The target is a DUF4333 domain-containing protein from Mycobacteroides abscessus.

Target sequence: MRTLPKEQAEMLAKQRIEDATGTKFDSLVCNGPLDAIVGATQRCVLIANGEKAGVTLTTTKIEGDKINFDAEVDDHRLPG

Starting antibody Fv, numbered sequentially along each chain: VH: EVQLQQSGPELVKPGASVKVSCKASGYTSTFYFIYWVKQNHGESLEWIAYIFLLIDETFYNQKFQGKATVTLDKSSSTAFMHLNSLTSEDSAVYYCARKTFRHNFWGQGTLVTVSA VL: QAVVTQESALTTSPGETVTLTCRSSTGAITGKYNANWVQEKPDHLFSGLIGVFNKRYPGVPARFSGSLTGDKAVLTITGAQTEDEAIYFCALLHNNQVVFGGGTKLTVL

A model of the two together, with the target as the first chain:
Amino acid sequence: MRTLPKEQAEMLAKQRIEDATGTKFDSLVCNGPLDAIVGATQRCVLIANGEKAGVTLTTTKIEGDKINFDAEVDDHRLPG
Amino acid sequence: EVQLQQSGPELVKPGASVKVSCKASGYTSTFYFIYWVKQNHGESLEWIAYIFLLIDETFYNQKFQGKATVTLDKSSSTAFMHLNSLTSEDSAVYYCARKTFRHNFWGQGTLVTVSA
Amino acid sequence: QAVVTQESALTTSPGETVTLTCRSSTGAITGKYNANWVQEKPDHLFSGLIGVFNKRYPGVPARFSGSLTGDKAVLTITGAQTEDEAIYFCALLHNNQVVFGGGTKLTVL
Repeated sequence: MRTLPKEQAEMLAKQRIEDATGTKFDSLVCNGPLDAIVGATQRCVLIANGEKAGVTLTTTKIEGDKINFDAEVDDHRLPG
Repeated sequence: EVQLQQSGPELVKPGASVKVSCKASGYTSTFYFIYWVKQNHGESLEWIAYIFLLIDETFYNQKFQGKATVTLDKSSSTAFMHLNSLTSEDSAVYYCARKTFRHNFWGQGTLVTVSA
Repeated sequence: QAVVTQESALTTSPGETVTLTCRSSTGAITGKYNANWVQEKPDHLFSGLIGVFNKRYPGVPARFSGSLTGDKAVLTITGAQTEDEAIYFCALLHNNQVVFGGGTKLTVL
């Protein structure tokens, strides 16, 4: 099954959230790769200033070799 | 559902200060952004400042540096904007907007009238 | 600093597709910009339409879509309805600064 590799998904998602907020973050760590199937999801954690926020990646469109996805940050911070 | 209630209208003289409040009520989410916006004469919008809660930082429009100060009382979920040294050019409706990455709620606005 | 330009007014008819544009004086609006769209209806009723990544906020009708086309941000209303008569503002976030456009007054006749 074709995927967006974990490390690439992390880098691209972090960059997109940084662009959307105008702010640099410490890290974004995903549980795994993102499947190249429209509607597939992956869970990740965004770390900013010692705080954690959940992030969901969702595959939205496949254009040849490009896997398009959305990155949505949870409405609530994660504990701990 | 979240409701944003802003403080009532202010009629003040030049040189005075005002403090506008924006209280969130209801339930469901922790906001990541709190924006303050000025609407001039019912038409154009100017951004004043925002608080980015995820990193606990505040960013101002340079035009409002020294004019506006924004703060948040997390215990009451109430944001405040203080405007100092008011002139007739500060007469406007002021809005707060609170958002997460997935939601964007606006307050009802606070009319500030500065009249000699 | 940056100036964000929108059409001052547009007129359309029910059922028509209308396109509103948003340009920045400081350069092309690319995927690195956070472009948001906000609707103002009578009595100063502000509602977010399009947020980050050109996504519609929950409850916003599917006829509203946001995109980046060429060097500008675009709001498209596919099949305009009479209740869409409103003022539409774009707002750009870049480098922790927000700039609103002048707003487009949409008339639906």

All structures and binding effects here are computed, and only experiments could confirm them.

## Design 1

Problem: Heavy-chain Tyr50 grazes the target's Thr21, while heavy-chain Phe101 rests against its Ile17, Thr21 and Val73. Is the Y50W+F101P variant predicted to bind less well than the starting design?

Solution: Yes, less well, and no reliable pose emerges. Proline removes an aromatic contact and constrains the loop, while tryptophan needs extra room, so either could be responsible. The starting design remains the working design.

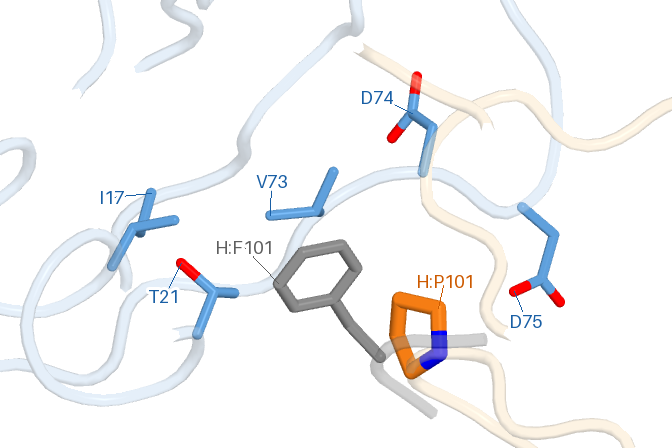
Heavy-chain F101P near target Ile17, Thr21 and Val73, with the old side chain gray, the new one orange and target residues blue. Here and below, any dashes link polar atoms that lie close in one sampled model; the text counts only contacts that most of the models share.

## Design 2

Problem: Heavy-chain Tyr32, in CDR-H1, only brushes the target's Asp75. Can you tell whether Y32F improves or worsens predicted binding?

Solution: It improves it, and Y32F enters the working design. Phe32 has no lasting contact with the target, so the contacts do not explain the gain. Losing the hydroxyl may help the loop settle.

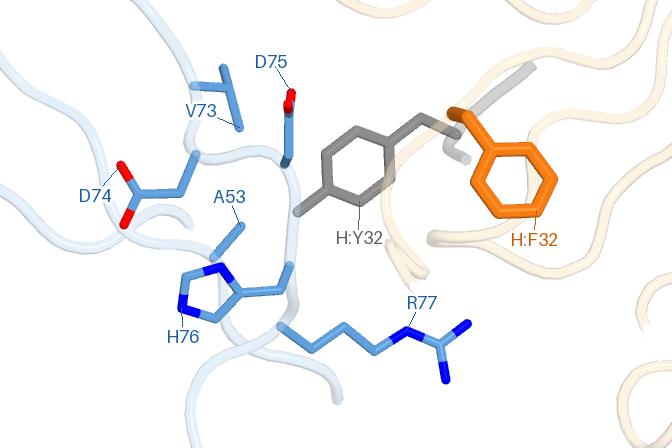
Heavy-chain Y32F near target Val73, Asp75 and Arg77.

## Design 3

Problem: Heavy-chain Leu54 lies against the target's Phe25 and Ala48, and light-chain Phe53 against its Arg16, Ala20 and Ala71. With heavy-chain L54F + light-chain F53Y, is modelled binding tightened or loosened?

Solution: Tightened greatly, and both mutations are kept. Phe54 retains the leucine's partners and extends to the target's Leu46, Glu51, Lys52 and Ala53. Tyr53 adds contact with target Asp70 and a hydrogen bond to the Ala71 backbone. Heavy-chain Phe31 and Ile55 also reach target Phe25, although heavy-chain Arg102 loses its packing against target Glu72. A broad ring probably covers the target's strands better, and the new hydroxyl has a partner, but their shares cannot be separated.

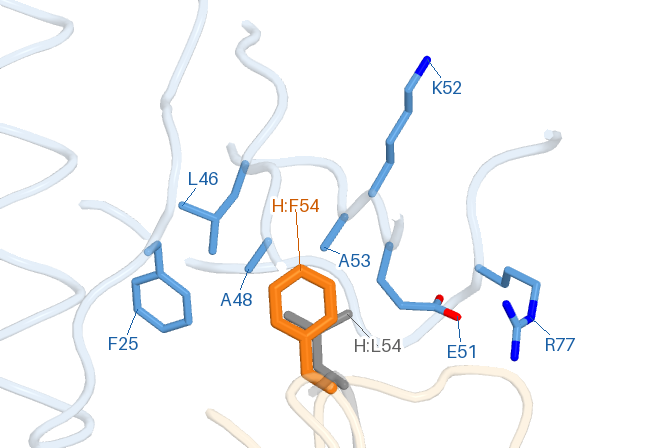
Heavy-chain L54F beside target Phe25, Leu46, Ala48 and Glu51 to Ala53.

## Design 4

Problem: Heavy-chain Tyr50, in CDR-H2, still has only glancing contact with target Thr21. Is the Y50W variant expected to bind less well than the working design?

Solution: Yes, much less well, so tyrosine stays. Trp50 skims Thr21 just as lightly, leaving no explanation in the contacts. The larger ring may crowd neighboring antibody residues.

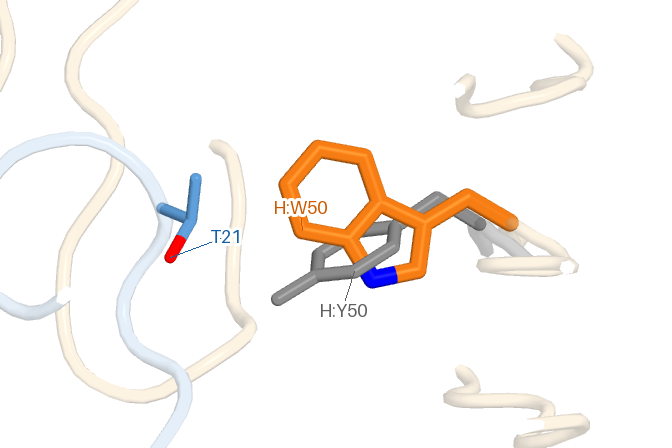
Heavy-chain Y50W near target Thr21.

## Design 5

Problem: Heavy-chain Phe31 meets the target's Thr21, Phe25, Leu46 and Val73, while heavy-chain Phe54 spans its Phe25, Leu46, Ala48 and Glu51 to Ala53. Does F31V+F54I improve or worsen predicted binding?

Solution: It worsens it sharply, and both rings stay. Val31 merely grazes target Asp75, and Ile54 packs only against target Val73. Neighbors find new contacts, but heavy-chain Ile55 leaves target Thr23. Smaller branched side chains, though hydrophobic, apparently cannot cover the surface these rings share.

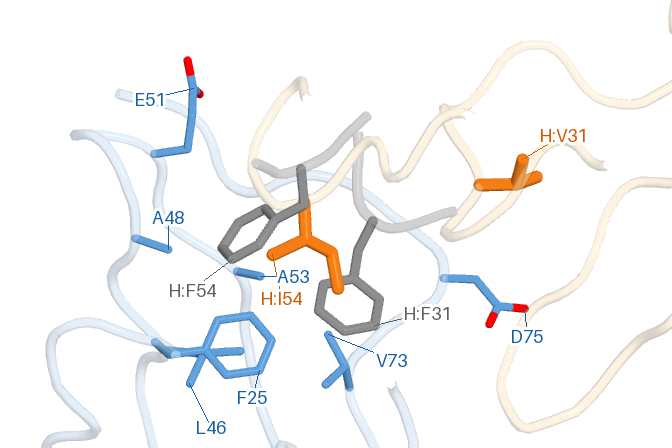
Heavy-chain F31V+F54I near target Phe25, Leu46, Val73 and Asp75.

## Design 6

Problem: Heavy-chain Phe54 covers the patch around target Leu46, and heavy-chain Arg102 forms a salt bridge with target Glu72 and touches Asp75. Light-chain Asn34 and Val52 contact target Ala20, with Asn34 hydrogen bonding to its backbone. With heavy-chain F54L+R102K and light-chain N34L+V52W, is computed binding tightened or loosened?

Solution: Loosened considerably, with no dependable pose, and nothing is kept. Leu54 gives up the ring, Lys102 changes the charged group's shape, Leu34 cannot hydrogen bond through its side chain, and Trp52 may crowd the target's helix. Any of these could contribute.

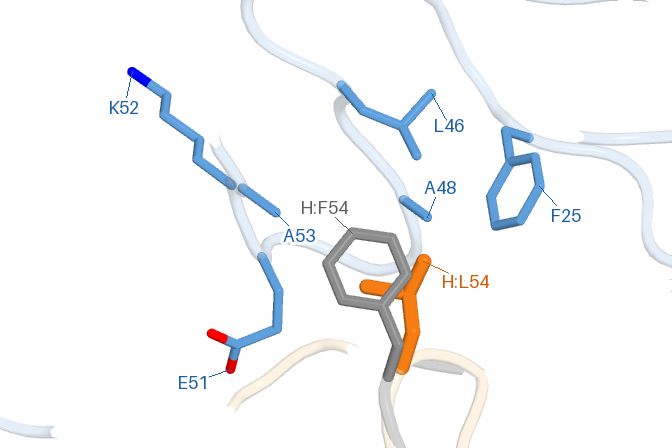
Heavy-chain F54L beside target Phe25, Leu46 and Ala48.

## Design 7

Problem: Heavy-chain Phe31 sits against the target's Thr21, Phe25, Leu46 and Val73. Heavy-chain Phe52 and Ile55 touch target Thr23 and Phe25, and light-chain Leu93 touches target Thr21. Is the variant with heavy-chain F31V+F52Y+I55V and light-chain L93R predicted to bind less well than the working design?

Solution: Yes, less well, and it is set aside. Tyr52 and Val55 preserve their contacts, Tyr52 adds target Thr21, and Arg93 hydrogen bonds to the target backbone at Ala20 and Thr21. However, Val31 moves to the target's Asp75 to Arg77 loop, and the light chain loses packing on target Ala20 and a hydrogen bond to Gly22. The new polar contacts may not repay these losses.

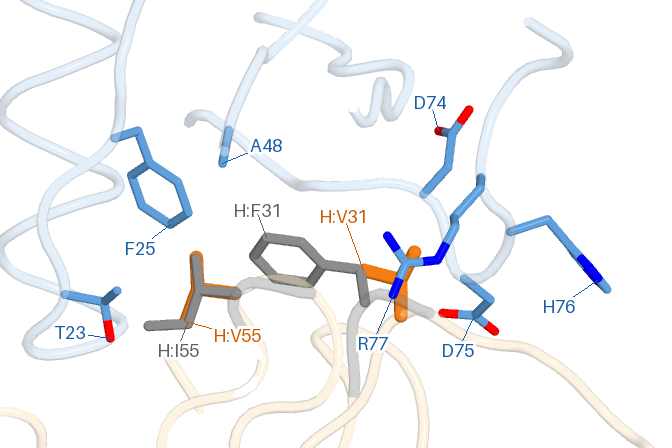
Heavy-chain F31V+I55V near target Thr23, Phe25 and Asp75 to Arg77.

## Design 8

Problem: Heavy-chain Thr28 touches target His76 and hydrogen bonds to the backbone at Asp75 and Arg77. Heavy-chain Leu53 has no stable target contact, and heavy-chain His103 hydrogen bonds to target Asp75. Light-chain Asn34 bonds to the target's Ala20 backbone. Can you tell whether heavy-chain T28D+L53N+H103S with light-chain N34Q improves or worsens modelled binding?

Solution: It improves it, and all four mutations join the working design. Asp28 keeps the His76 contact and the backbone bond to Arg77, Asn53 stays clear of the target, and Ser103 only brushes Asp75. Gln34 packs against target Asp19 and Ala20, and heavy-chain Phe101 gains Ala20. Several hydrogen bonds disappear, so the contacts explain little. Closer packing on the helix, or aspartate's charge near Arg77, might compensate.

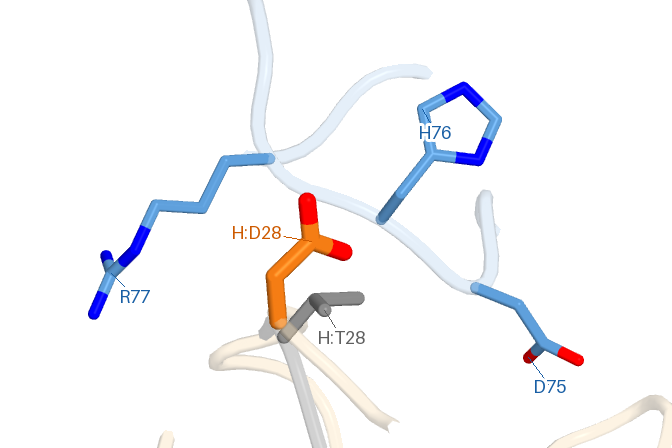
Heavy-chain T28D beside target Asp75, His76 and Arg77.

## Design 9

Problem: Heavy-chain Phe52 touches the target's Thr23 and Phe25, while heavy-chain Phe54 stretches from its Phe25 across Leu46 to Ala53. With F52I+F54H, is predicted binding tightened or loosened?

Solution: Loosened markedly, so both phenylalanines remain. The pose shifts, and Ile52 retains only target Thr23. His54 hydrogen bonds to Thr23 and keeps Phe25 and Ala48, but loses the rest of its patch. Heavy-chain Phe31 also leaves target Thr21 and Val73. New backbone bonds from heavy-chain Thr30 seem a poor substitute for this hydrophobic packing.

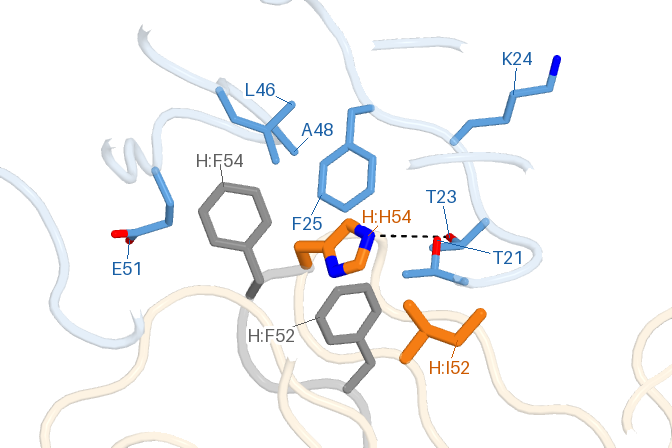
Heavy-chain F52I+F54H near target Thr23, Phe25 and Ala48.

## Design 10

Problem: Heavy-chain Phe31 nestles among the target's Thr21, Phe25, Leu46, Ala53 and Val73. Heavy-chain Asp56 grazes target Asn49, and heavy-chain Arg102 pairs with target Glu72. Light-chain Tyr53 packs against target Arg16, Asp70 and Ala71, bonding to the Ala71 backbone. Is the variant with heavy-chain F31R+D56G+R102S and light-chain Y53K expected to bind less well than the working design?

Solution: Yes, far less well. It yields no trustworthy pose and is dropped. Placing a charge in a largely nonpolar site, removing a salt bridge and losing the tyrosine are all plausible causes.

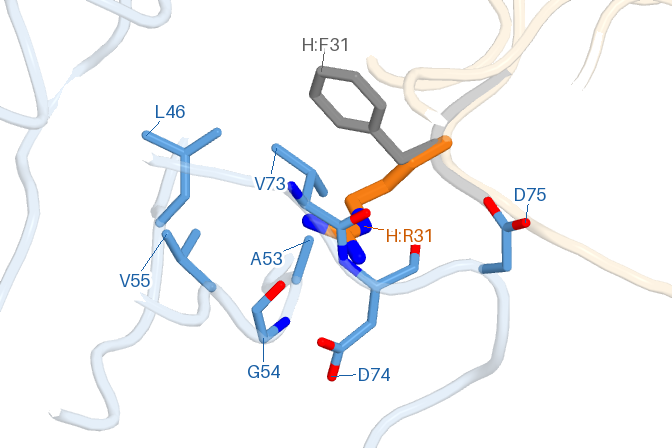
Heavy-chain F31R laid onto the earlier design's pose, near target Leu46, Ala53 and Val73.

## Design 11

Problem: In CDR-H1, heavy-chain Ser29 contacts target Asp75 and His76, and heavy-chain Phe33 contacts target Thr21. Does S29W+F33I improve or worsen computed binding?

Solution: It worsens it, and neither mutation is kept. Trp29 holds only Asp75, Ile33 makes no lasting target contact, and heavy-chain Asp28 loses its backbone bond to target Arg77. Tryptophan may push the loops apart, while isoleucine may be too short to reach Thr21.

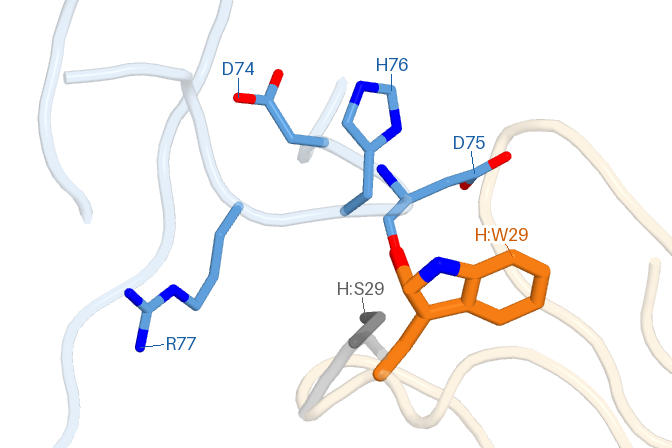
Heavy-chain S29W beside target Asp74 to Arg77.

## Design 12

Problem: Heavy-chain Phe33 touches target Thr21, and heavy-chain Phe54 covers the patch around target Leu46. Heavy-chain Phe101 meets the target's Ala20, Thr21, Glu72 and Val73, while heavy-chain Arg102 pairs with Glu72. With F33G+F54I+F101G+R102K, is modelled binding tightened or loosened?

Solution: Loosened severely, without a reliable pose, so the working design stands. Removing three rings probably hollows out the interface, and the glycines may make the loops more flexible.

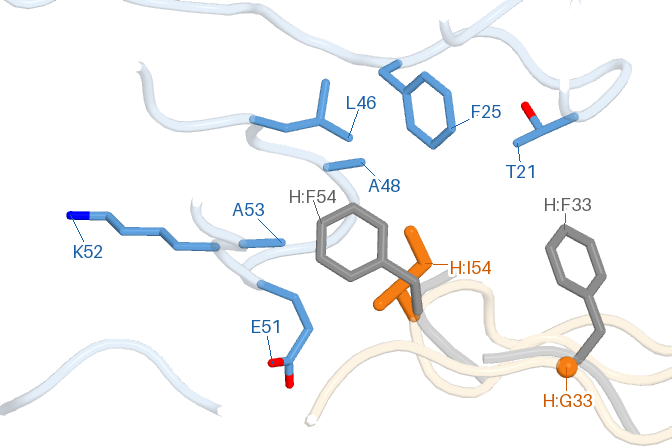
Heavy-chain F33G+F54I laid onto the earlier design's pose, near target Thr21, Phe25 and Leu46.

## Design 13

Problem: Heavy-chain Thr30 skims the target's Glu51, Lys52 and Arg77. Heavy-chain Phe33 and Phe54 rest on target Thr21 and the Leu46 patch, respectively. Light-chain Lys55 forms salt bridges with target Asp70 and Glu72. Is the variant with heavy-chain T30E+F33Q+F54Q and light-chain K55R predicted to bind less well than the working design?

Solution: Yes, much less well. No convincing pose forms, and it is discarded. Arg55 preserves the positive charge, so polar glutamines replacing the rings are likelier suspects, although no mutation is tested separately here.

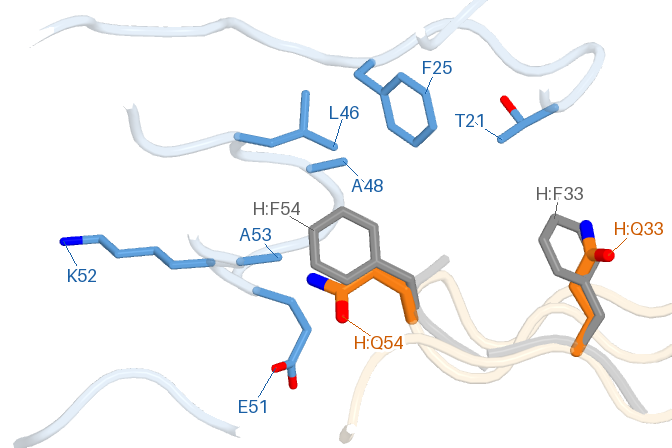
Heavy-chain F33Q+F54Q laid onto the earlier design's pose, near target Thr21, Phe25 and Leu46.

## Design 14

Problem: Heavy-chain Ile55 lies against the target's Thr23 and Phe25, and its backbone hydrogen bonds to target Asn49. Can you tell whether I55Y improves or worsens predicted binding?

Solution: It worsens it greatly, so isoleucine stays. Tyr55 actually touches more of the target, adding Ala48, Asn49 and a hydrogen bond to the Lys24 backbone. Yet the backbone bond to Asn49 disappears, and light-chain Leu93 loses target Thr21. The contacts offer no clear explanation, but the bulky ring may disturb how the antibody sits.

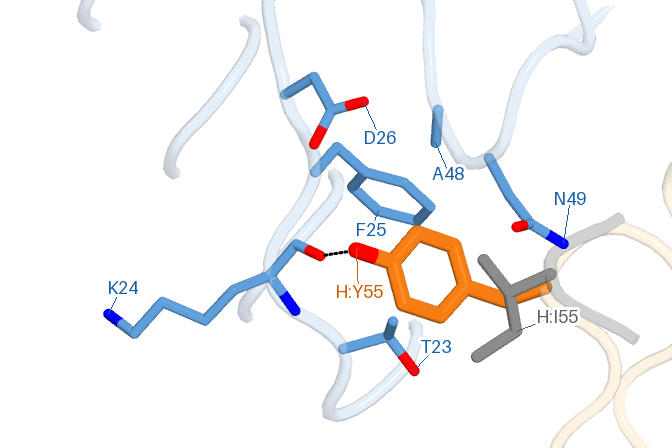
Heavy-chain I55Y near target Thr23, Lys24, Phe25 and Asn49.

## Design 15

Problem: Heavy-chain Ile55 again starts with its packing on target Thr23 and Phe25 and its backbone bond to target Asn49. With I55V, is computed binding tightened or loosened?

Solution: Seemingly neither, and the working design keeps isoleucine. Val55 preserves the packing but loses the Asn49 bond. That bond therefore looks dispensable, which points toward bulk as tyrosine's problem. I55V also seems an unlikely cause of the decline in design 7.

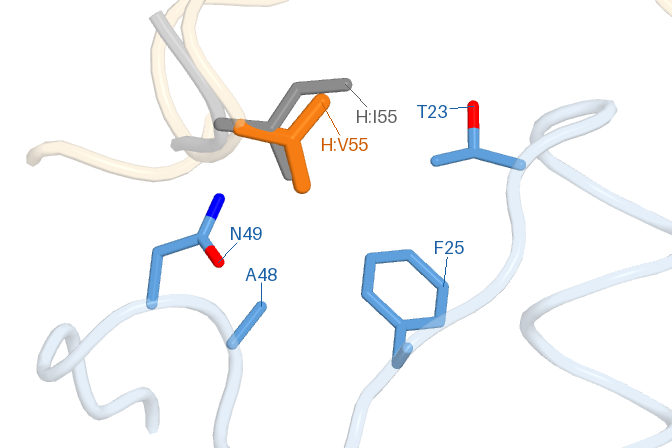
Heavy-chain I55V near target Thr23, Phe25, Ala48 and Asn49.

## The final design

Design 8 is the best overall and is predicted to bind far better than the start, with a confidently modelled interface. It carries heavy-chain T28D+Y32F+L53N+L54F+H103S and light-chain N34Q+F53Y.

Final sequence: VH: EVQLQQSGPELVKPGASVKVSCKASGYDSTFFFIYWVKQNHGESLEWIAYIFNFIDETFYNQKFQGKATVTLDKSSSTAFMHLNSLTSEDSAVYYCARKTFRSNFWGQGTLVTVSA VL: QAVVTQESALTTSPGETVTLTCRSSTGAITGKYQANWVQEKPDHLFSGLIGVYNKRYPGVPARFSGSLTGDKAVLTITGAQTEDEAIYFCALLHNNQVVFGGGTKLTVL

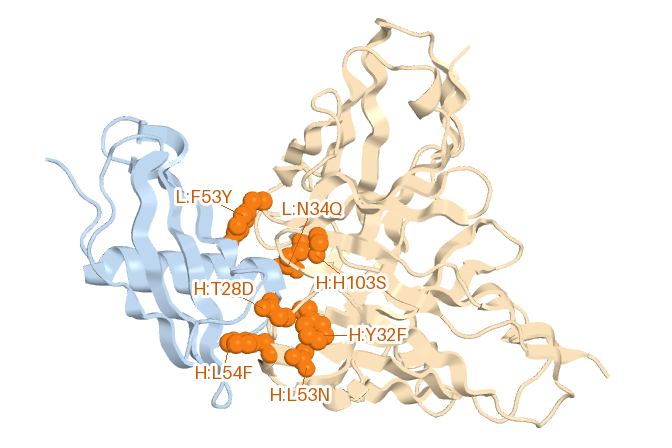
The final complex, with the target pale blue, the antibody pale orange and side chains that differ from the start as orange spheres.

## What this target wants

The predictions favor aromatic coverage of the target's largely nonpolar surface around Thr21, Phe25, Leu46, Ala53 and Val73. Heavy-chain Phe31 and Phe54 provide the broadest contact, supported by Phe33, Phe52 and Phe101. Every design replacing one of these rings fares worse, although each also carries other mutations. Heavy-chain position 55 suits a compact hydrophobic residue, isoleucine or valine.

Around this core, the favored design sets heavy-chain Arg102 and light-chain Lys55 against the target's acidic Glu72 and Asp70, and light-chain Lys32 against target Asp19. Light-chain Tyr53 reaches the target's Ala71 backbone, light-chain Gln34 and Val52 pack on its helix, and small heavy-chain residues at 28, 29 and 100 meet its Asp75 to Arg77 loop. Phenylalanine is preferred to tyrosine at heavy-chain 32, even without steady target contact.

The predictions argue against tryptophan at heavy-chain 50, tyrosine at heavy-chain 55, and trading the core rings for small, polar or charged side chains. Extra contacts appear to help only when the existing fit survives.